# Refining a minibinder against a positive regulator of CheA

The target was the positive regulator of CheA protein activity from Myxococcota.

Target sequence: MSVLHVLFRVGDAEYAIAADEVLQMESYDGATPVPNAAAHVAGIVQVRGRVVPVVDLRVRFNAPVRERTIDTRVVVAQRGERAVALLVDAAREVARLAPEQLKPPPPMVAAQSAGFVRAIAQVAGRMVMLIDLDRVVGEERLDGE

Starting binder: SREARRAAAMKKGRELLAQAKEVVEKMKGKDKDKYKKEKEALLKEIEKVALEFPEGEFQEILKELQKVANQ

The two are predicted to dock like this:
């Protein structure tokens, strides 16, 4: 049984998140900075009347931070009872992935991703890395490490 | 405008979904494999526009897409 995923790009690499974790997509027009936020927290944005923190995945994944373009997006994801906006360089695709397409990340990918990648898959000849939303957001780190 | 793009995407996505549901009904008859390919093509088109759907609508269209895909 295939599961829908939202595909997105951070730097030169492609990632996925299960679509049932995604509330919506938005274009990115900047975030309001928050004092003492972790380095990977770009600030807050307002989405449909609620205030949502922005996690900059370029910073979180140690990828190049490129200038905003027309393709820059926030993937608004549901993490438990709270929403978080994942800042990415592009998000244009939804794909169905069967469970057997998901493989454990190779040791080199696991080490370099700091546990942010829970699986890899091939999609149309491209390697796509499925993120672990909880580890990417990191509750303990956001709460004031 | 972004609002116009979202409205167009929602209209197109819902029209394609309705077409895919009609194809599923035809799959109950002969030429099932032909209609299965037609269904998959329609689902791919829905996937292209779904990312423009706002909260609530996005989750709803993907849920409907999944149901049709499993039929």
């Amino acid at each position: 049984m295939s599961v829908l995923h939202v595909l997105f790009r951070v730097g030169d690499a492609e990632y996925a998140i299960a679509a049932d974790e995604v509330l919506q997509m938005e274009s990115y027009d900047g975030a309001t900075p928050v004092p003492n936020a972790a380095a990977h927290v770009a600030g807050i944005v307002q989405v449909r009347g609620r205030v949502v923190p922005v996690v900059d995945l370029r910073v979180r994944f140690n990828a190049p931070v490129r200038e905003r373009t027309i393709d820059t997006r926030v993937v608004v994801a549901q993490r438990g009872e709270r929403a978080v906006a994942l800042l990415v360089d592009a998000a244009r695709e939804v794909a169905r992935l069967a469970p057997e397409q998901l493989k454990p990340p190779p040791p080199m990918v696991a080490a370099q991703s700091a546990g942010f990648v829970r699986a890899i898959a091939q999609v149309a000849g491209r390697m796509v890395m499925l993120i672990d939303l909880d580890r990417v957001v990191g509750e303990e780190r956001l709460d004031g490490e | 405008s972004r609002e116009a793009r979202r409205a167009a995407a929602m209209k197109k996505g819902r029209e394609l979904l309705a077409q895919a549901k009609e194809v599923v009904e035809k799959m109950k008859g002969k030429d099932k494999d032909k209609y299965k390919k037609e269904k998959e093509a329609l689902l791919k088109e829905i996937e292209k526009v779904a990312l423009e759907f706002p909260e609530g609508e996005f989750q709803e269209i993907l849920k409907e897409l999944q149901k049709v895909a499993n039929q």

All structures and binding outcomes here were computed, not measured.

## Round 1: R6Y and I46A

In the binder's first helix, R6 formed a salt bridge with target E26 and hydrogen-bonded to the backbone of target M25. Binder I46, in helix 2, had no lasting target contact.

Predicted binding was stronger, and the variant became the parent sequence. Y6 hydrogen-bonded to target E26, suggesting that a neutral hydroxyl could replace the charge, although either change could explain the gain.

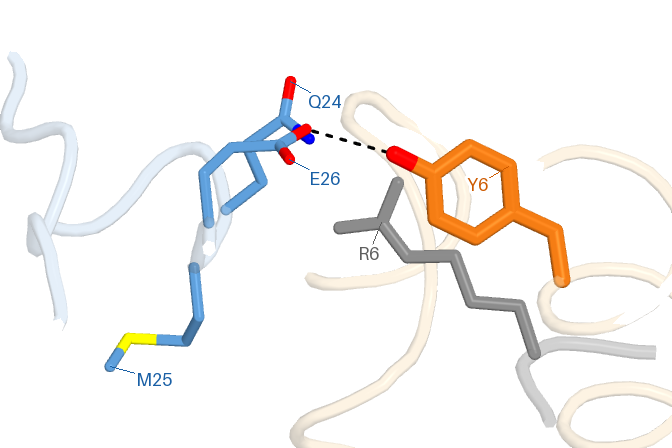
R6Y, with the old side chain gray, the new one orange, and target Q24, M25 and E26 blue. These views use one predicted model apiece and draw its polar contacts as dashes; the text counts only contacts that most of the models share.

## Round 2: E47D and E55Q

Binder E47, in helix 2, lay against target L4 and V94 and paired with target R96. In the binder's loop, E55 touched target L23 and Q24 and paired with target R50.

The variant was expected to be a far weaker binder and was dropped. It had no reliable bound position. Shortening one acid and neutralizing the other may have undermined their salt bridges.

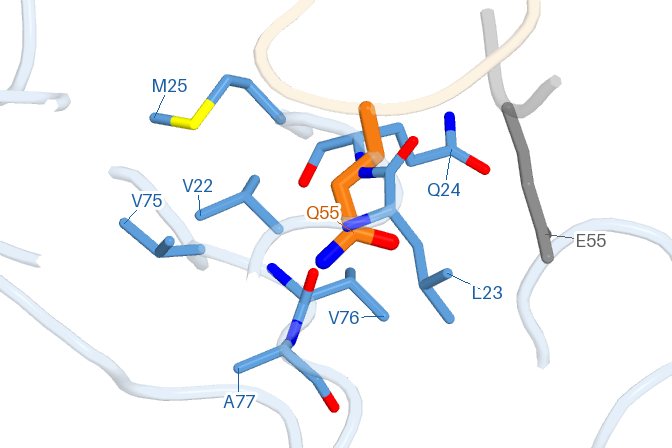
E55Q, overlaid on the earlier pose, with target V22, L23, Q24 and M25.

## Round 3: E38K

This change reversed the charge of binder E38, a helix 2 residue with no regular target partner.

It was computed to be favorable and was kept. K38 also stayed off the target. Elsewhere, binder Q59 gained a hydrogen bond to the backbone of target A19, while binder E40 and Q66 lost their links to target R96 and L4, respectively. The benefit was presumably indirect, perhaps electrostatic.

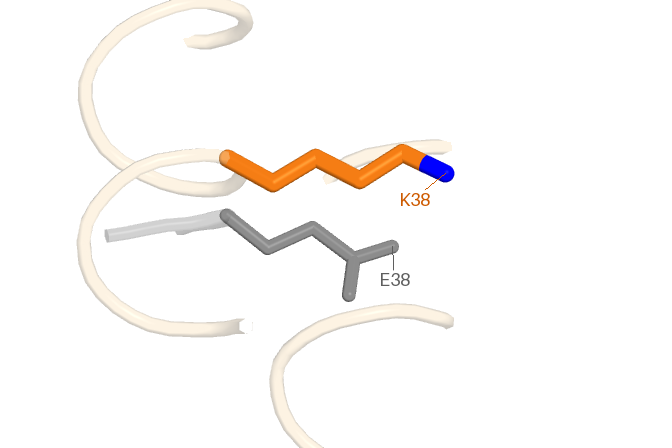
E38K, with no target residue near enough to draw.

## Round 4: K48R and Q66M

Binder K48, in helix 2, only grazed target R92. Binder Q66, in helix 3, hydrogen-bonded to the backbone of target S2.

The pair came out far behind in the prediction, so the parent sequence stayed. No dependable complex emerged. A bulkier positive group beside target R92 or the loss of glutamine's hydrogen bond could have been responsible.

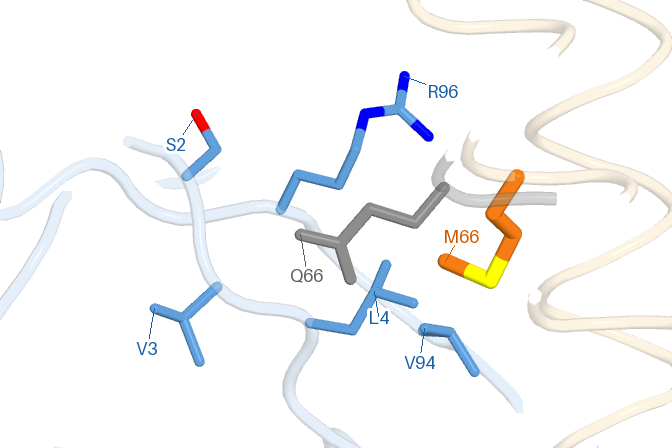
Q66M, overlaid on the earlier pose, with target S2, L4 and R96.

## Round 5: V49A and E52D

Both changes lay in the binder's second helix, where V49 made no consistent target contact and E52 just brushed target R73.

The result was predicted to bind more tightly and became the parent sequence. D52 formed a salt bridge with target R73, while A49 remained out of contact. The shorter acid may have placed its charge better, though its effect was not isolated.

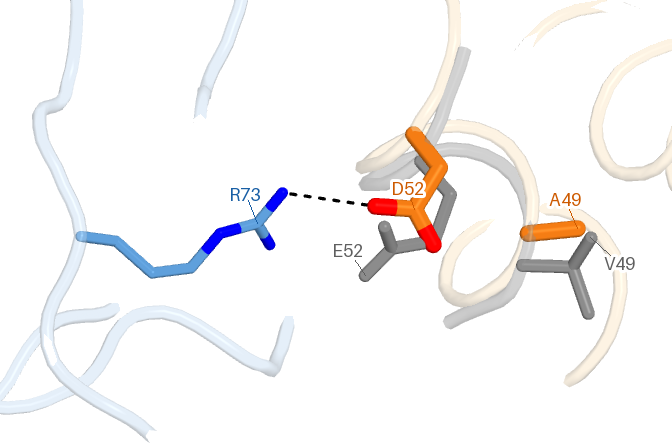
E52D and V49A with target R73.

## Round 6: Y6F and L51Y

Binder Y6 hydrogen-bonded to target Q24 and E26 and leaned on target R48. In helix 2, binder L51 nestled against target M25, R92, E93 and V94, its backbone bonding to target R73.

Predicted binding was much weaker, and neither change was kept. The binder could not be placed with confidence. Phenylalanine lacks the hydroxyl for those hydrogen bonds, and tyrosine may have been too large for leucine's niche.

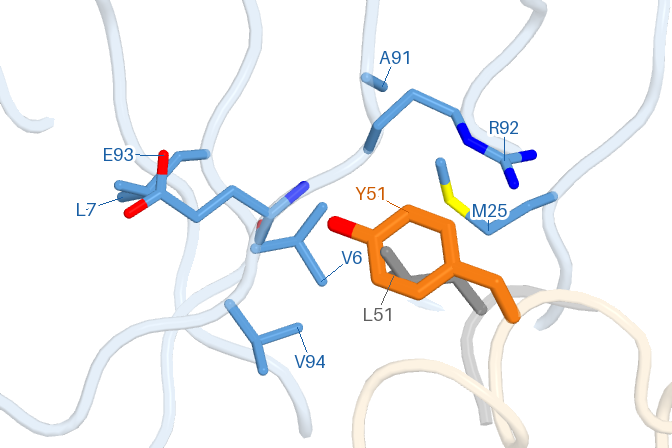
L51Y with target V6, M25, R92, E93 and V94.

## Round 7: R5N and Y6T

In helix 1, binder R5 formed a salt bridge with target E26, while its neighbor Y6 engaged target Q24, E26 and R48.

These changes were computed to be unfavorable and were discarded. Neither new residue held a target contact, and binder E3 lost its salt bridge to target R48. Both replacements were polar but probably too short to reach.

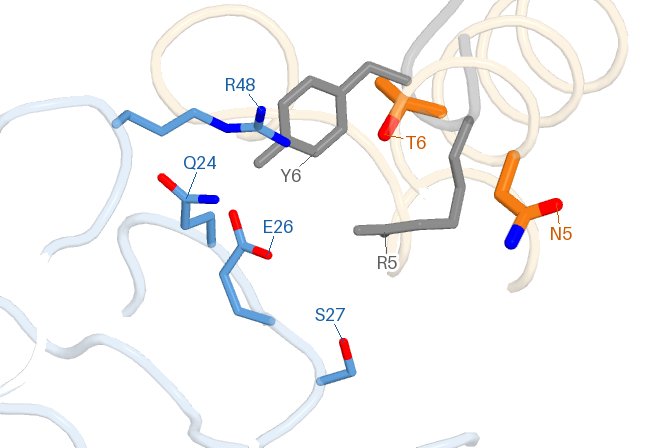
Y6T and R5N with target Q24, E26, S27 and R48.

## Round 8: R2H and K48D

Binder R2, in helix 1, rested against target E26 in a salt bridge. Binder K48 made only glancing contact with target R92.

Predicted to bind more weakly, the variant was set aside. H2 hydrogen-bonded to target E26, D48 bonded to the backbone of target V94, and binder K44 gained a salt bridge with target E93. These additions may not have repaid the loss of arginine's charge, since histidine is usually neutral.

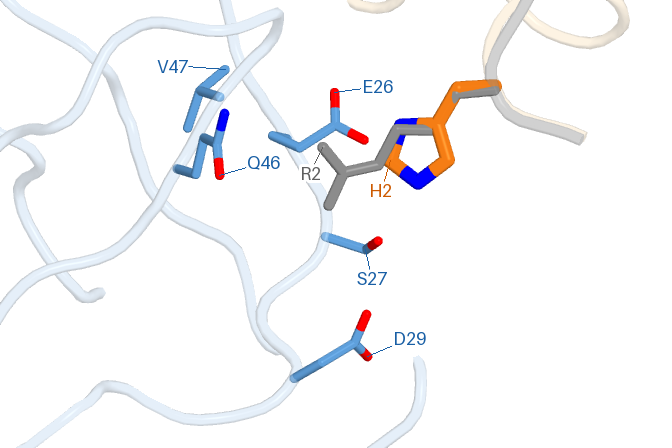
R2H with target E26, S27 and D29.

## Round 9: V24A and I61Y

Neither V24 in the binder's first helix nor I61 in its third touched the target consistently.

The variant came out ahead in the prediction, and both changes were carried forward. The new residues also stayed clear, but binder R2 gained a hydrogen bond to the backbone of target S27, and binder Q59 settled against target D20. Altered helix packing might have adjusted the binding face.

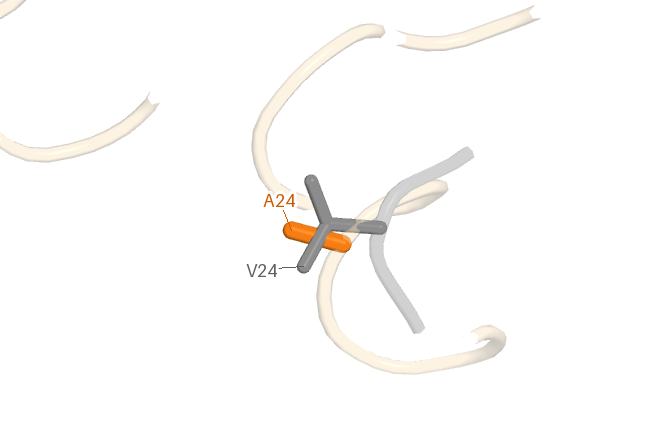
V24A, with no target residue within drawing range.

## Round 10: E55Y and Q59L

Binder E55 touched target L23, made a backbone hydrogen bond with target Q24 and paired with target R50. In helix 3, binder Q59 lay against target D20 and bonded to the backbone of target A19 and V22.

The changes were computed to be strongly unfavorable and were rejected. No convincing binding arrangement appeared. Tyrosine cannot supply a negative charge, nor can leucine's side chain form hydrogen bonds, and either loss could have mattered.

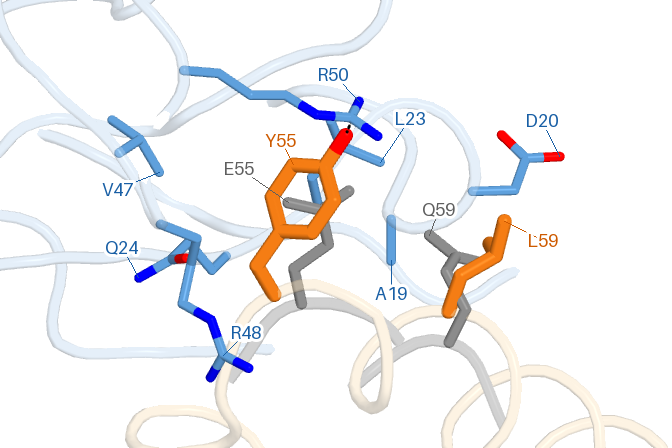
E55Y and Q59L with target A19, D20, L23, Q24 and R50.

## Round 11: E45K and Q66M

Binder E45, in helix 2, lacked a stable target contact, while binder Q66 still bonded to the backbone of target S2.

This variant was expected to be a stronger binder and became the parent sequence. K45 remained uninvolved, but M66 lay against target L4 and R96, where flexible methionine plausibly suited leucine and arginine's hydrocarbon stem. Round 4 had also included Q66M, so its setback probably reflected K48R or the different parent sequence.

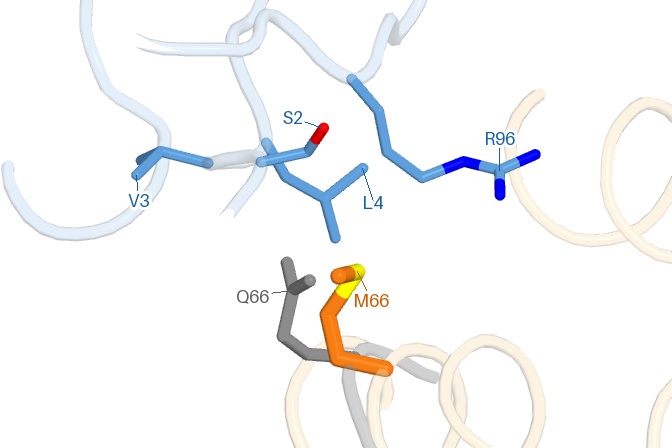
Q66M with target S2, V3, L4 and R96.

## Round 12: E3F and F53N

Binder E3, in helix 1, formed a salt bridge with target R48. In the binder's loop, F53 skimmed target Q24.

Predicted binding was far weaker, leaving the parent sequence unchanged. The bound position was uncertain. Removing the acid may have released the target loop carrying R48, or F53 may have been supporting the binder's own fold.

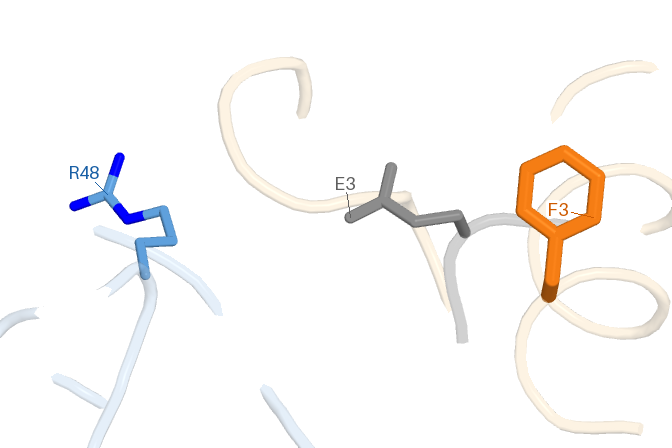
E3F with target R48.

## Round 13: E40D and F58Y

Binder E40, in helix 2, was again paired with target R96. In helix 3, binder F58 sat on a hydrophobic patch of target A19, V22, L23 and M25.

The variant was predicted to bind much more weakly and was dropped. D40 scarcely reached target R96. Y58 retained the patch except for target A19, and binder Q59 lost its hydrogen bonds to the backbone of target A19 and D20. Because round 3 had tolerated losing the E40 bridge, a hydroxyl on this nonpolar surface seemed the likelier cause.

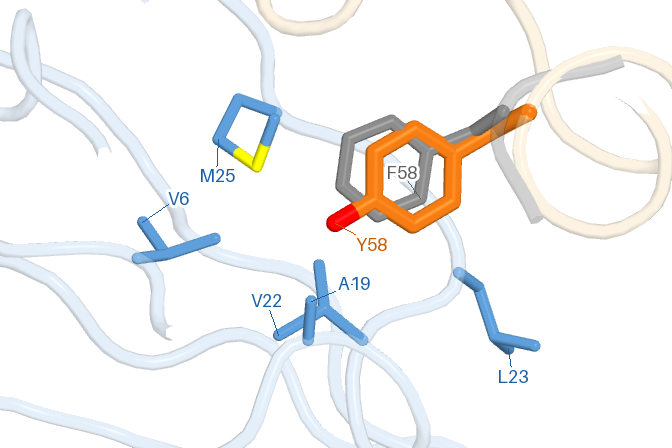
F58Y with target V6, A19, V22, L23 and M25.

## Round 14: Q59Y and L62R

In the binder's third helix, Q59 hydrogen-bonded to the backbone of target A19, D20 and V22, and L62 rested on target L4.

The prediction put this pair far behind, and it was not retained. There was no trustworthy complex to inspect. Tyrosine probably could not reproduce the amide's bonding, while arginine brought charge to a hydrophobic contact.

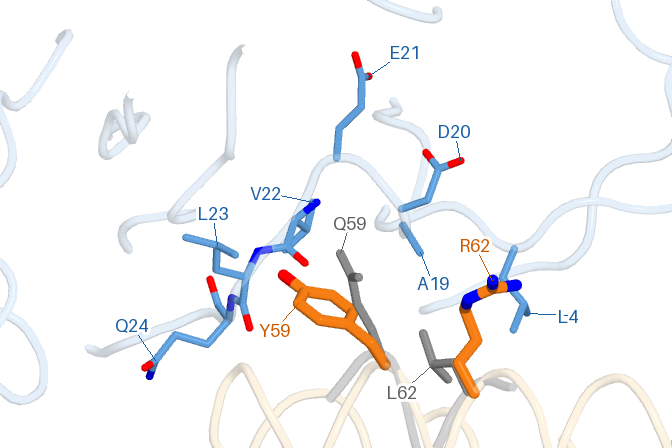
Q59Y and L62R, overlaid on the earlier pose, with target L4, A19, D20 and V22.

## Round 15: L65P and A69G

Late in helix 3, binder L65 and A69 lightly touched target L4 and R96, respectively.

Computed to be highly unfavorable, both changes were discarded. The binder found no well-defined position. Proline interrupts helical hydrogen bonding and glycine adds flexibility, so a disrupted helix was a more plausible cause than the loss of such faint contacts.

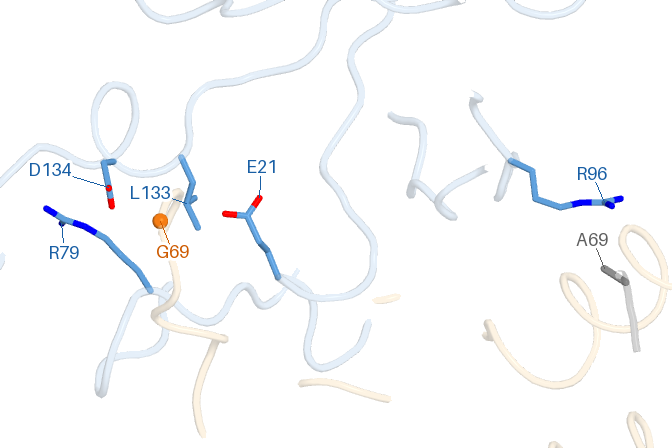
A69G, overlaid on the earlier pose, with target E21, R79, R96, L133 and D134.

## Round 16: M66R and N70Q

Binder M66 lay against target L4 and R96, while binder N70, near the end of helix 3, grazed target M1.

The variant was expected to be a weaker binder and was not adopted. Q70 still only grazed target M1. R66 formed a salt bridge with target D20 instead of packing as methionine had, and binder E47 lost contact with target V94. The new charge pair may have been a poor trade for that packing.

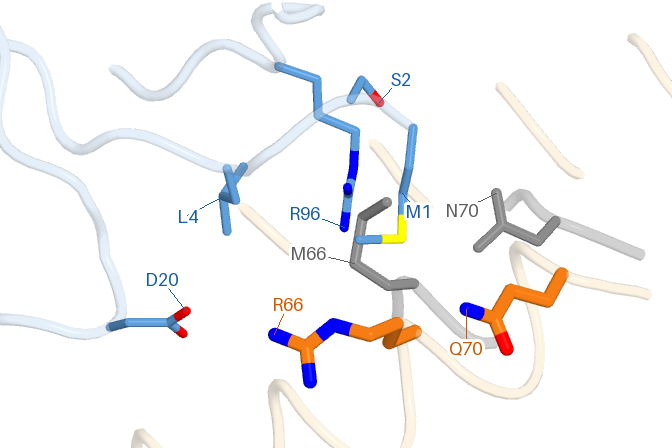
M66R and N70Q with target M1, L4, D20 and R96.

## Round 17: R5E and M66F

Binder R5 supplied a salt bridge to target E26, and binder M66 spanned target L4 and R96.

Predicted binding was much weaker, so the parent sequence stood. E5 held no target contact, F66 rested on target M1 instead, and binder F58 lost touch with target A19. Repulsion from target E26 and a rigid ring's poor fit in methionine's place could both have contributed.

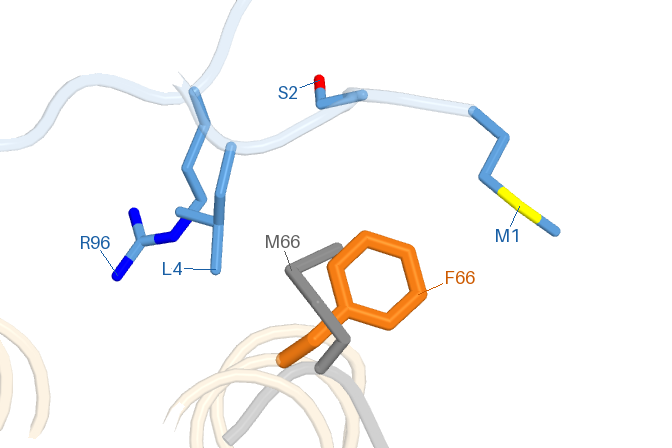
M66F with target M1, S2, L4 and R96.

## What this target wants from a binder

The best design came from round 11 and was predicted to bind far more tightly than the start, with a confidently modelled interface. It carried R6Y, V24A, E38K, E45K, I46A, V49A, E52D, I61Y and Q66M.

Final binder: SREARYAAAMKKGRELLAQAKEVAEKMKGKDKDKYKKKKEALLKKAEKAALDFPEGEFQEYLKELMKVANQ

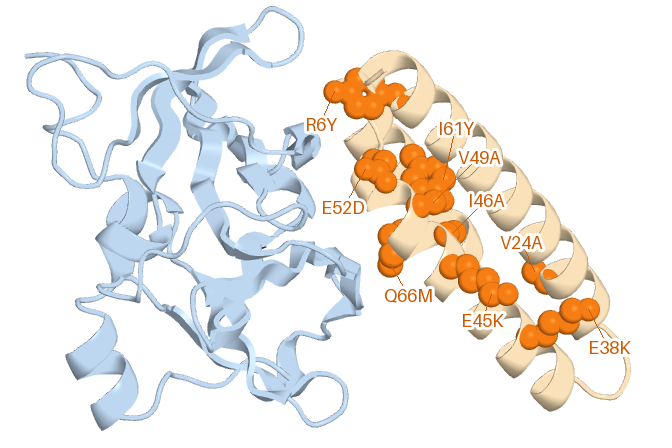
The final complex, with the target pale blue, the binder pale orange and side chains that differ from the start as orange spheres.

On binder helix 1, the predictions favored long, polar side chains: arginines at 2 and 5 for target E26, glutamate at 3 for target R48, and tyrosine at 6 for target Q24 and E26. Further along, they favored glutamates at 47 and 55, facing target R96 and R50, and glutamine at 59 for the target backbone around A19.

The preferred packing residues were nonpolar: binder L51 against target R92 to V94, binder F58 on the patch around target V22, and binder L62 and M66 against target L4. Positions outside the interface also mattered, as E38K showed.

Most changes came in pairs, so individual preferences remained inferences. Overall, the predictions argued against shortening or neutralizing the charged residues named above, putting tyrosine or arginine in the nonpolar sites, and adding helix breakers to helix 3.